A minibinder against a DUF4352 protein from Streptomyces lavendulae

Let's begin with a leucine set among glycines. It lay in a surface loop of our target, a DUF4352 domain-containing protein from Streptomyces lavendulae, at the site approached by a 66-residue minibinder. All the structures and binding effects here came from computation, not from measurement.

The target sequence: MAEFAEVSAKFTVVVLAYSQPVEGPQPPDRATLGGDVWATVEVKVCNTEGKTFAVSQFPWSLAYEDGTRIKVTGLNGGDLPKPEFPSVGEAVRQGDCVRGKIPYPVPGDKRPARIVYAPEALQEPLDWVVPAS

The starting binder: HRLRLTVAFRYEVYWDDPGEISYQAAMELAAKAQEFAERNGYARVTVDIDKERRVLTVSYFRYERR

Here is the predicted structure of the unmutated complex.
């Protein structure tokens, strides 16, 4: 289980956990979604001193050592892991935080090397290393 | 200037088959919706599963300037 944090003067971004496989929903179909187990990243984003900004699942991705990336599917609701991180923009006012899980269809026999956060507002992406086990 | 994601197009797919909503069907819909969004220039797409109403809601988003 991995836990990571990034802090700035205006906002904080924390990766609380990476989990693979996760229980609950029917496993994804590799031919359809590119992975055969569900994984989740649990994240927390807080607005400390900034203007209100929106967060969503879309700028979060998984990076593998072979250079491939896995992005969100856009699926939400149903039996997908809870609590869900907002799939589409949710406002985070100064002093507020948003926390939740982001599901990914991943190959069951591999783990990603990194979790990547690349919202348009950042000049450079933020990376968190995923431990091998 | 600022860009916001707004819903450009939305529709519902009702699940009429007996039993639970098929996650396989939802996954196929999400993959098809993503392809459609790429071909037609939508910035984002979501597929929201509502088991209680037995409905899949597909939403396509564009960035709009405010």
């Amino acid at each position: 289980m991995a836990e990571f944090a990034e802090v700035s003067a205006k906002f904080t971004v924390v990766v609380l956990a990476y989990s693979q496989p996760v229980e609950g929903p029917q496993p994804p179909d590799r031919a359809t979604l590119g992975g055969d187990v569900w994984a989740t990243v649990e994240v927390k984003v807080c607005n400390t001193e900034g203007k209100t900004f929106a967060v969503s699942q879309f700028p979060w991705s998984l990076a593998y050592e072979d250079g491939t990336r896995i992005k969100v599917t856009g699926l939400n609701g149903g039996d997908l892991p809870k609590p869900e991180f907002p799939s589409v923009g949710e406002a985070v006012r100064q002093g507020d935080c948003v926390r939740g899980k982001i599901p990914y269809p991943v190959p069951g026999d591999k783990r990603p090397a990194r979790i990547v956060y690349a919202p348009e507002a950042l000049q450079e992406p933020l990376d968190w290393v995923v431990p091998a086990s | 200037h600022r860009l916001r994601l707004t819903v450009a197009f939305r529709y519902e797919v009702y699940w009429d088959d007996p039993g639970e909503i098929s996650y396989q069907a939802a996954m196929e819909l999400a993959a098809k919706a993503q392809e459609f969004a790429e071909r037609n220039g939508y910035a984002r797409v979501t597929v929201d599963i509502d088991k209680e109403r037995r409905v899949l809601t597909v939403s396509y988003f564009r960035y709009e300037r405010r």

That leucine was target L75. In the starting model, the binder's second strand ran alongside it, making backbone hydrogen bonds with target G74, N76 and G78. The binder's first helix reached both L75 and another stretch of the target, from Q26 to L33. Each mutant was made from the best design so far, which I'll call the parent, and compared with it.

The first swap was V47I, in the binder's second strand. The valine paired its backbone with target G74 and N76 and rested against L75. Predicted binding was stronger. Isoleucine kept those contacts, leaned on G74 as well and added a backbone hydrogen bond to N76, while binder Q34 gained one to the backbone of target T73. The extra carbon probably filled the space beside the loop more snugly. This mutant became the parent.

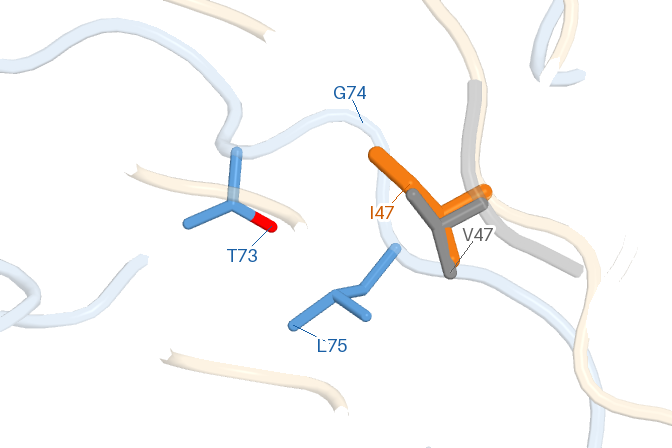
V47I, with the old side chain in gray, the new one in orange, and target T73, G74 and L75 in blue. Throughout, dashed lines are the polar contacts of just the one model drawn; the text goes by what most predictions agree on, which may be fewer bonds.

Next door came D48N, replacing an aspartate that hydrogen-bonded to target N76. The modelled interface improved. Asparagine bonded to the same partner, so the contacts did not explain the gain, though shedding a negative charge at the interface may have helped. The parent now carried V47I + D48N.

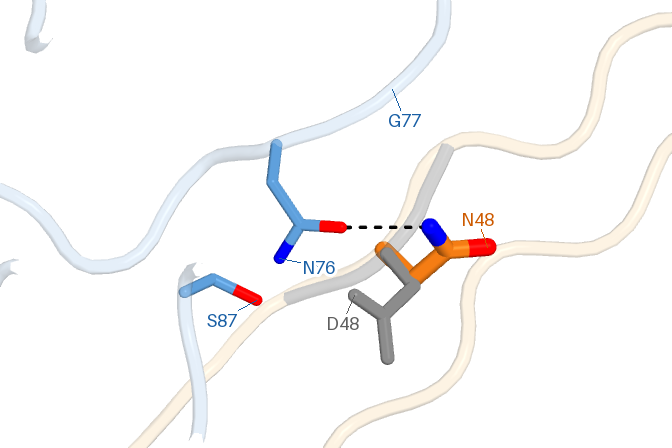
D48N beside target N76, G77 and S87.

N48Y then put a large ring in place of that asparagine, the hydrogen-bonding partner of target N76. Predicted binding was essentially unchanged. Tyrosine gave up the bond and lay against target N76 and G77 instead. Packing may have made up for the loss, and both neutral residues avoided the original charge. The parent kept its asparagine.

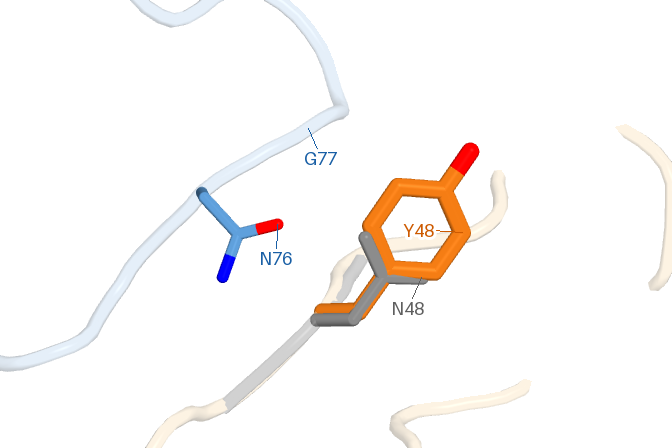
N48Y with target N76 and G77.

Over on the binder's helix, A31I enlarged an alanine that touched target T32. This mutant was predicted to bind more weakly. The isoleucine met target L33 instead, and binder Q24 gained contacts with target D29 and T32, but binder I47 lost its packing against G74. A bulky, branched side chain may have nudged the binder out of its previous fit.

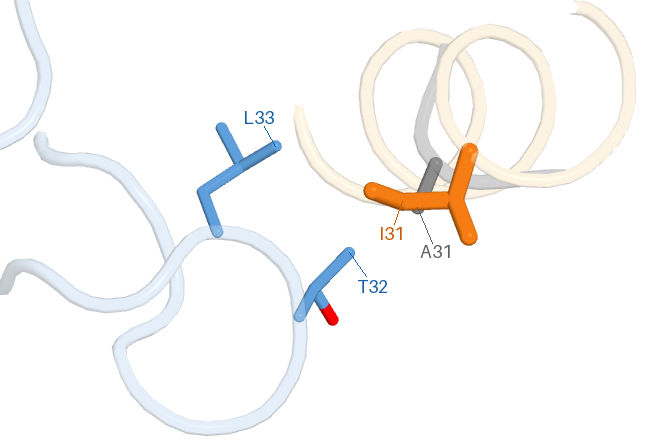
A31I near target T32 and L33.

Back on the strand, I47Y replaced the isoleucine that nestled against target G74 and L75 and paired with the loop's backbone. The swap was predicted to be severely damaging. The mutant could not be placed reliably on the target, so I have no new contacts to describe. My inference is that a space suited to valine or isoleucine could not take a long, rigid ring.

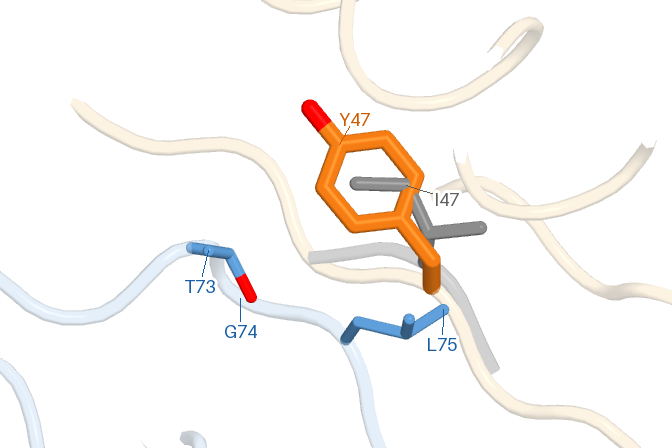
I47Y alongside target T73, G74 and L75.

Now consider Y23E, in the helix. The binder's tyrosine lay against target P25, Q26 and D79, and hydrogen-bonded to both the side chain and the backbone of D79. Predicted binding was greatly reduced. Glutamate kept the bond to the backbone, but lost the side-chain bond and the Q26 contact, and set its negative charge near that of D79. Binder M27 also shifted from target L33 toward P25 and L75. Repulsion was a likely cause, along with the cost of partly burying a charge.

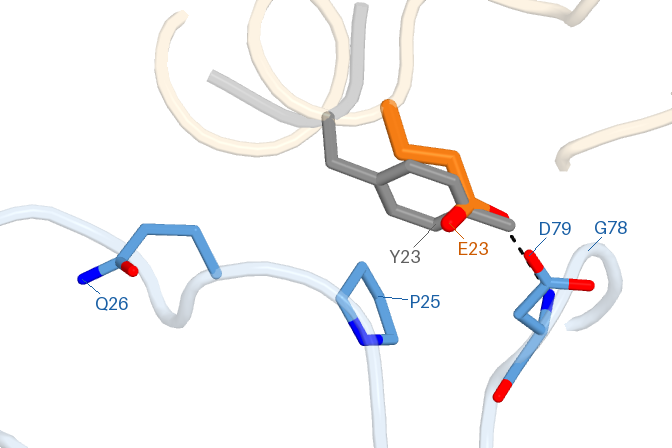
Y23E among target P25, Q26, G78 and D79.

Further along the helix, E28Y changed a glutamate that only grazed target T32. The swap was predicted to be tolerated, without benefit. Tyrosine made the same glancing contact, which suggested that this position lay too near the rim for the change to matter.

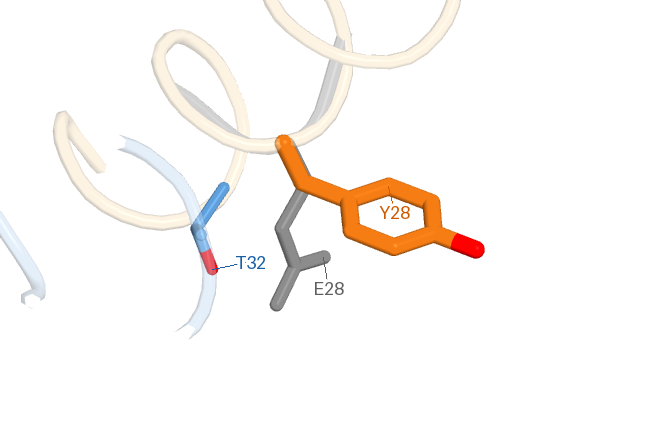
E28Y next to target T32.

K51Y took us to the binder loop just past the second strand, where the lysine rested on target G78 and D79 and formed a salt bridge with D79. The modelled interface deteriorated. Tyrosine still touched both residues, but the salt bridge was gone, and binder Y23 lost its hold on D79 while gaining a hydrogen bond to target W38. The positive charge probably helped to organize this end of the interface.

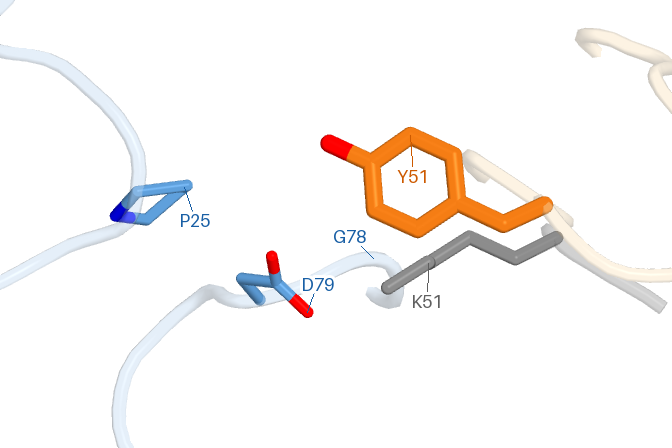
K51Y with target P25, G78 and D79.

With I49E we returned to the strand. This isoleucine sat against target L75 and G78, its backbone paired with N76 and G78. Predicted binding was far weaker. Glutamate lost the L75 contact and the pairing with G78, and its binder neighbors I47 and N48 each lost a hydrogen bond to N76. A carboxylate makes a poor companion for leucine, and the mismatch seemed to loosen the strand.

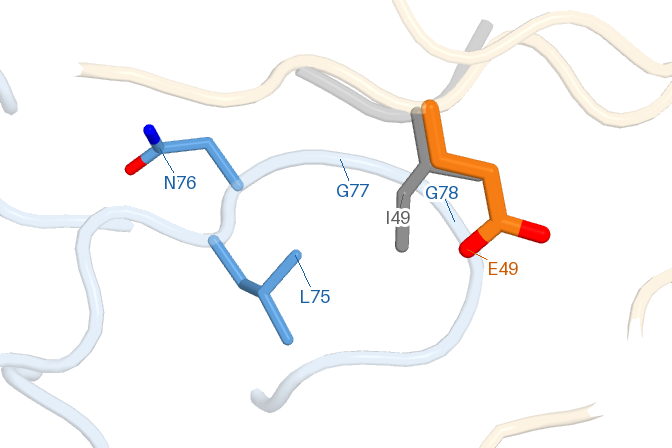
I49E beside the target loop from L75 to G78.

Y23A cut the helix tyrosine down to a methyl group, removing the ring that met target P25, Q26 and D79. Predicted binding stayed about the same. Alanine touched only Q26, and binder K51 lost its packing against D79. Apparently the tyrosine's many contacts brought little net benefit, so the trouble with glutamate probably lay in what it introduced. The parent retained Y23.

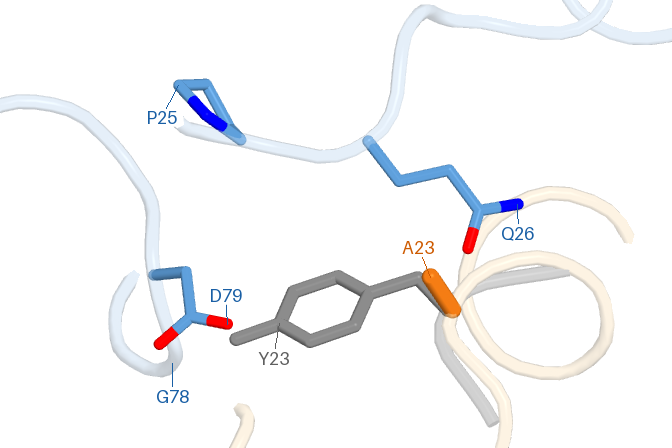
Y23A with target P25, Q26, G78 and D79.

Y23K put a positive charge at the same spot, where tyrosine had hydrogen-bonded to the acidic target D79. The mutant was predicted to bind much more weakly, and no trustworthy arrangement of the complex emerged. You might have expected a salt bridge. But with tyrosine and alanine accepted, and both glutamate and lysine disfavored, the simplest reading was that this position handled either charge badly.

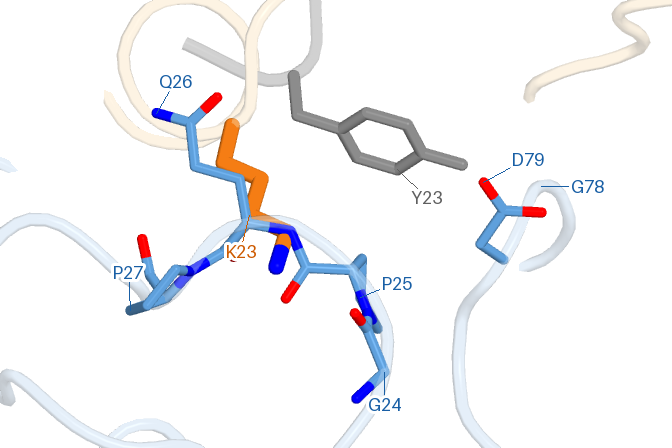
Y23K laid onto the parent's pose, with target G24 to P27, G78 and D79.

At the other end of the interface, R44W replaced an arginine in the binder's second strand that leaned on target F58. The modelled interface was about as good as before. Tryptophan reached both F58 and V72 of the target, while binder T46 lost touch with F58. The gain and the loss may have cancelled, and the swap was not carried forward.

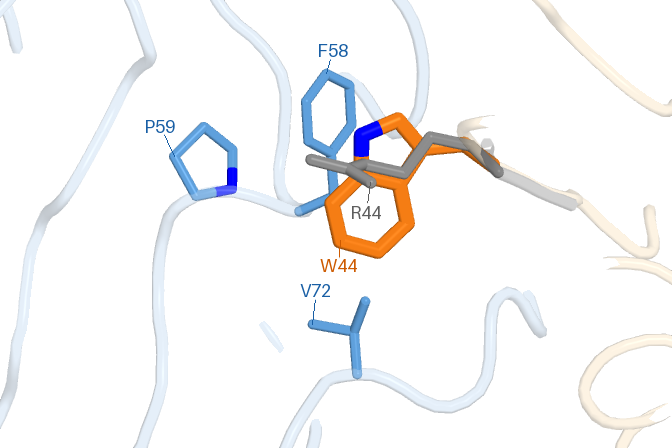
R44W near target F58, P59 and V72.

Q24S shortened a helix glutamine that hydrogen-bonded to target Q26. There was no real change in predicted binding. Serine bonded to Q26 too, and binder M27 picked up a contact with target W38. The smaller polar residue seemed to do the same job, and the parent stood.

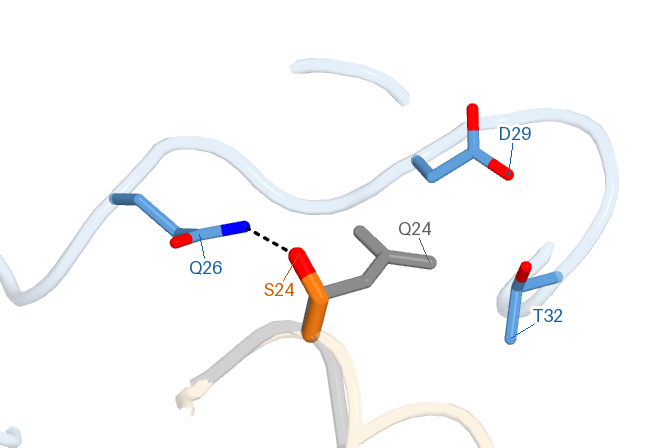
Q24S with target Q26, D29 and T32.

Q24A replaced the same glutamine, and its link to target Q26, with a side chain unable to hydrogen-bond. This too was predicted to be tolerated, with no gain. Alanine scarcely reached Q26, while binder M27 gained contacts with target P27 and W38. Either the exposed hydrogen bond was worth little, or the methionine's new packing compensated.

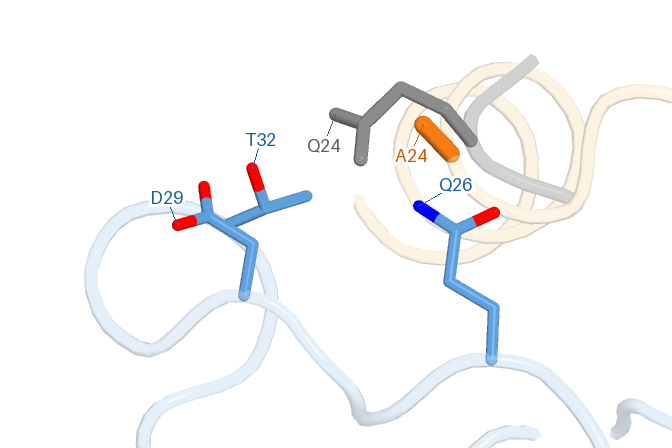
Q24A facing target Q26, D29 and T32.

In I49Y, an aromatic ring replaced the strand isoleucine that contacted target L75 and G78. The modelled interface deteriorated sharply. The backbone pairing at this position survived, but tyrosine did not contact L75. Binder A30 lost L75 too, and I47 lost a backbone hydrogen bond to target N76. The ring was probably too large to let strand and helix close around the leucine.

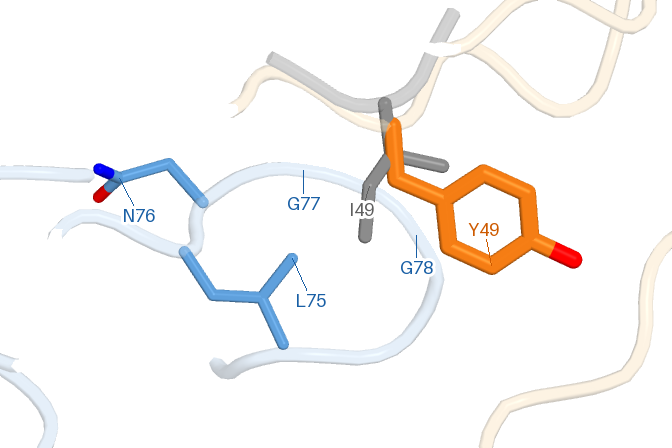
I49Y alongside target L75, N76, G77 and G78.

A31E revisited the helix alanine that touched target T32. Predicted binding held roughly steady. Glutamate only brushed target R30. Elsewhere, binder Y23 traded some contacts with target Q26 and D79 for one with L80, and binder E20 came near the like charge of D79. Unlike isoleucine, glutamate is flexible and unbranched near the backbone, so it may have been able to swing clear. The alanine stayed in the parent.

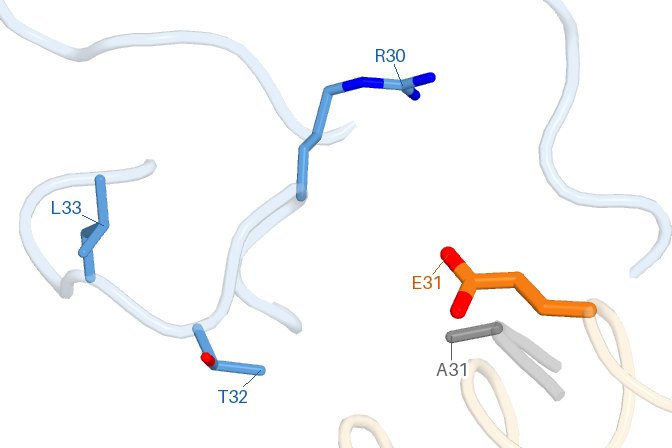
A31E near target R30, T32 and L33.

I49T kept the branched shape of the isoleucine beside target L75 and G78, but made it smaller and polar. Predicted binding was drastically reduced. The model gave no dependable placement for this mutant, so contacts could not supply the reason. Threonine may have offered too little hydrophobic surface to cover the leucine.

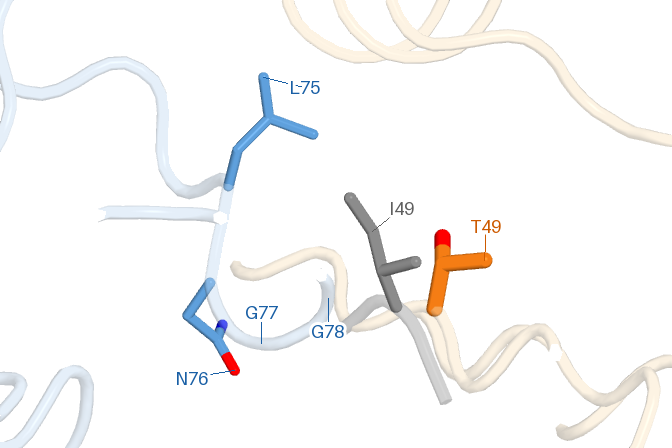
I49T laid onto the parent's pose, with target L75 to G78.

R44V exchanged the arginine lying against target F58 for a short, branched residue. The swap was predicted to be advantageous. Valine kept the F58 contact, and L5, from the binder's first strand, now joined it there, while binder T46 let go of target F58 and S87. Valine suits a strand, and it may have left room for L5 that neither arginine nor tryptophan allowed. The parent became R44V + V47I + D48N.

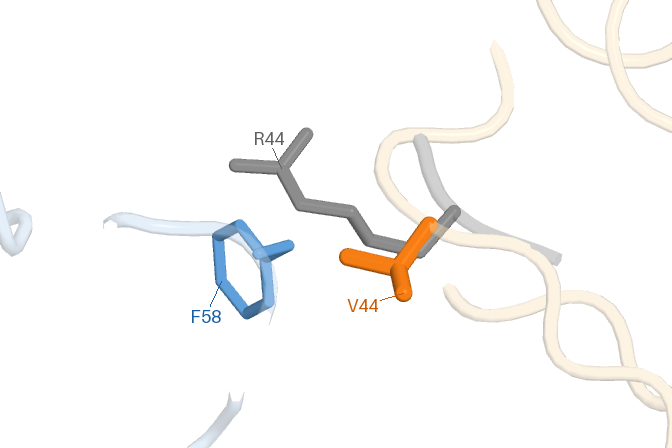
R44V beside target F58.

I49T was then made in this new parent, where the isoleucine still rested on target L75 and G78. Once more, predicted binding was far weaker. This time there were contacts to inspect. Threonine kept the backbone pairing, bonded to the backbone of target N76 and touched G77 and G78, but it lost L75. Binder I47 and N48 lost hydrogen bonds to N76, and Y23 lost one to target D79. As with glutamate and tyrosine, losing the leucine looked like the central problem.

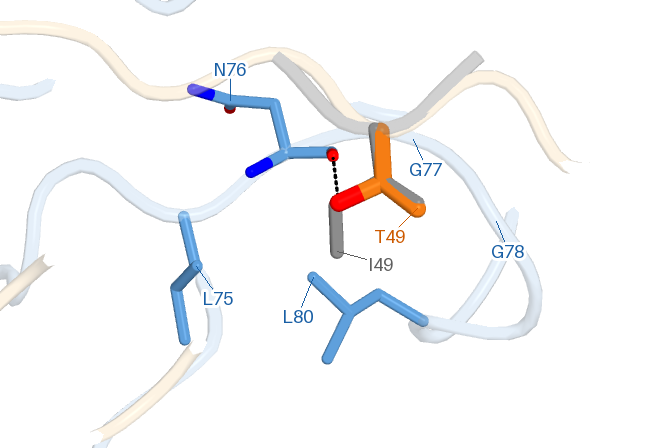
I49T with target L75 to G78 and L80.

So the best design overall was R44V + V47I + D48N, with all three swaps in the binder's second strand. It was predicted to bind much more tightly than the starting binder, and its interface was modelled with confidence.

Its sequence: HRLRLTVAFRYEVYWDDPGEISYQAAMELAAKAQEFAERNGYAVVTINIDKERRVLTVSYFRYERR

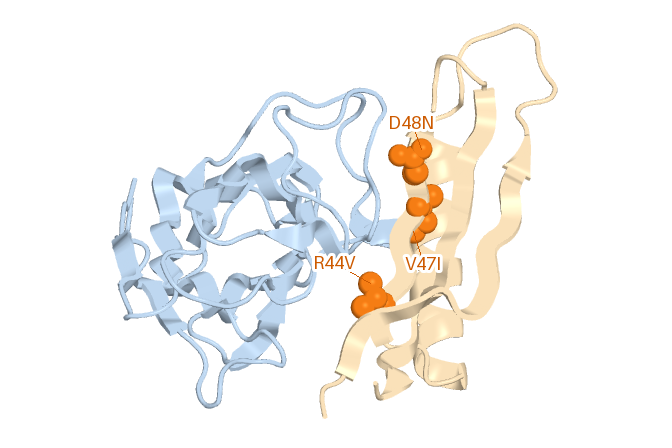
The whole final complex, with the target in pale blue, the binder in pale orange, and the side chains from R44V + V47I + D48N as orange spheres.

What did this target want from a binder? Above all, the predictions favored a strand paired with the target loop from G74 to G78, with branched hydrophobic side chains around L75. Isoleucine was the best residue tried at binder positions 47 and 49. Tyrosine at either, or glutamate or threonine at 49, was strongly disfavored. Between them, position 48 did better neutral than acidic. At the two ends of the strand, the predictions favored a compact valine at 44 against target F58, and a lysine at 51 to pair with target D79.

The binder's helix allowed more freedom. Positions 24 and 28 accepted the swaps tried, and position 23 could be tyrosine or alanine. What the predictions counselled against there was a charge of either sign at 23, and a bulky, branched residue at 31.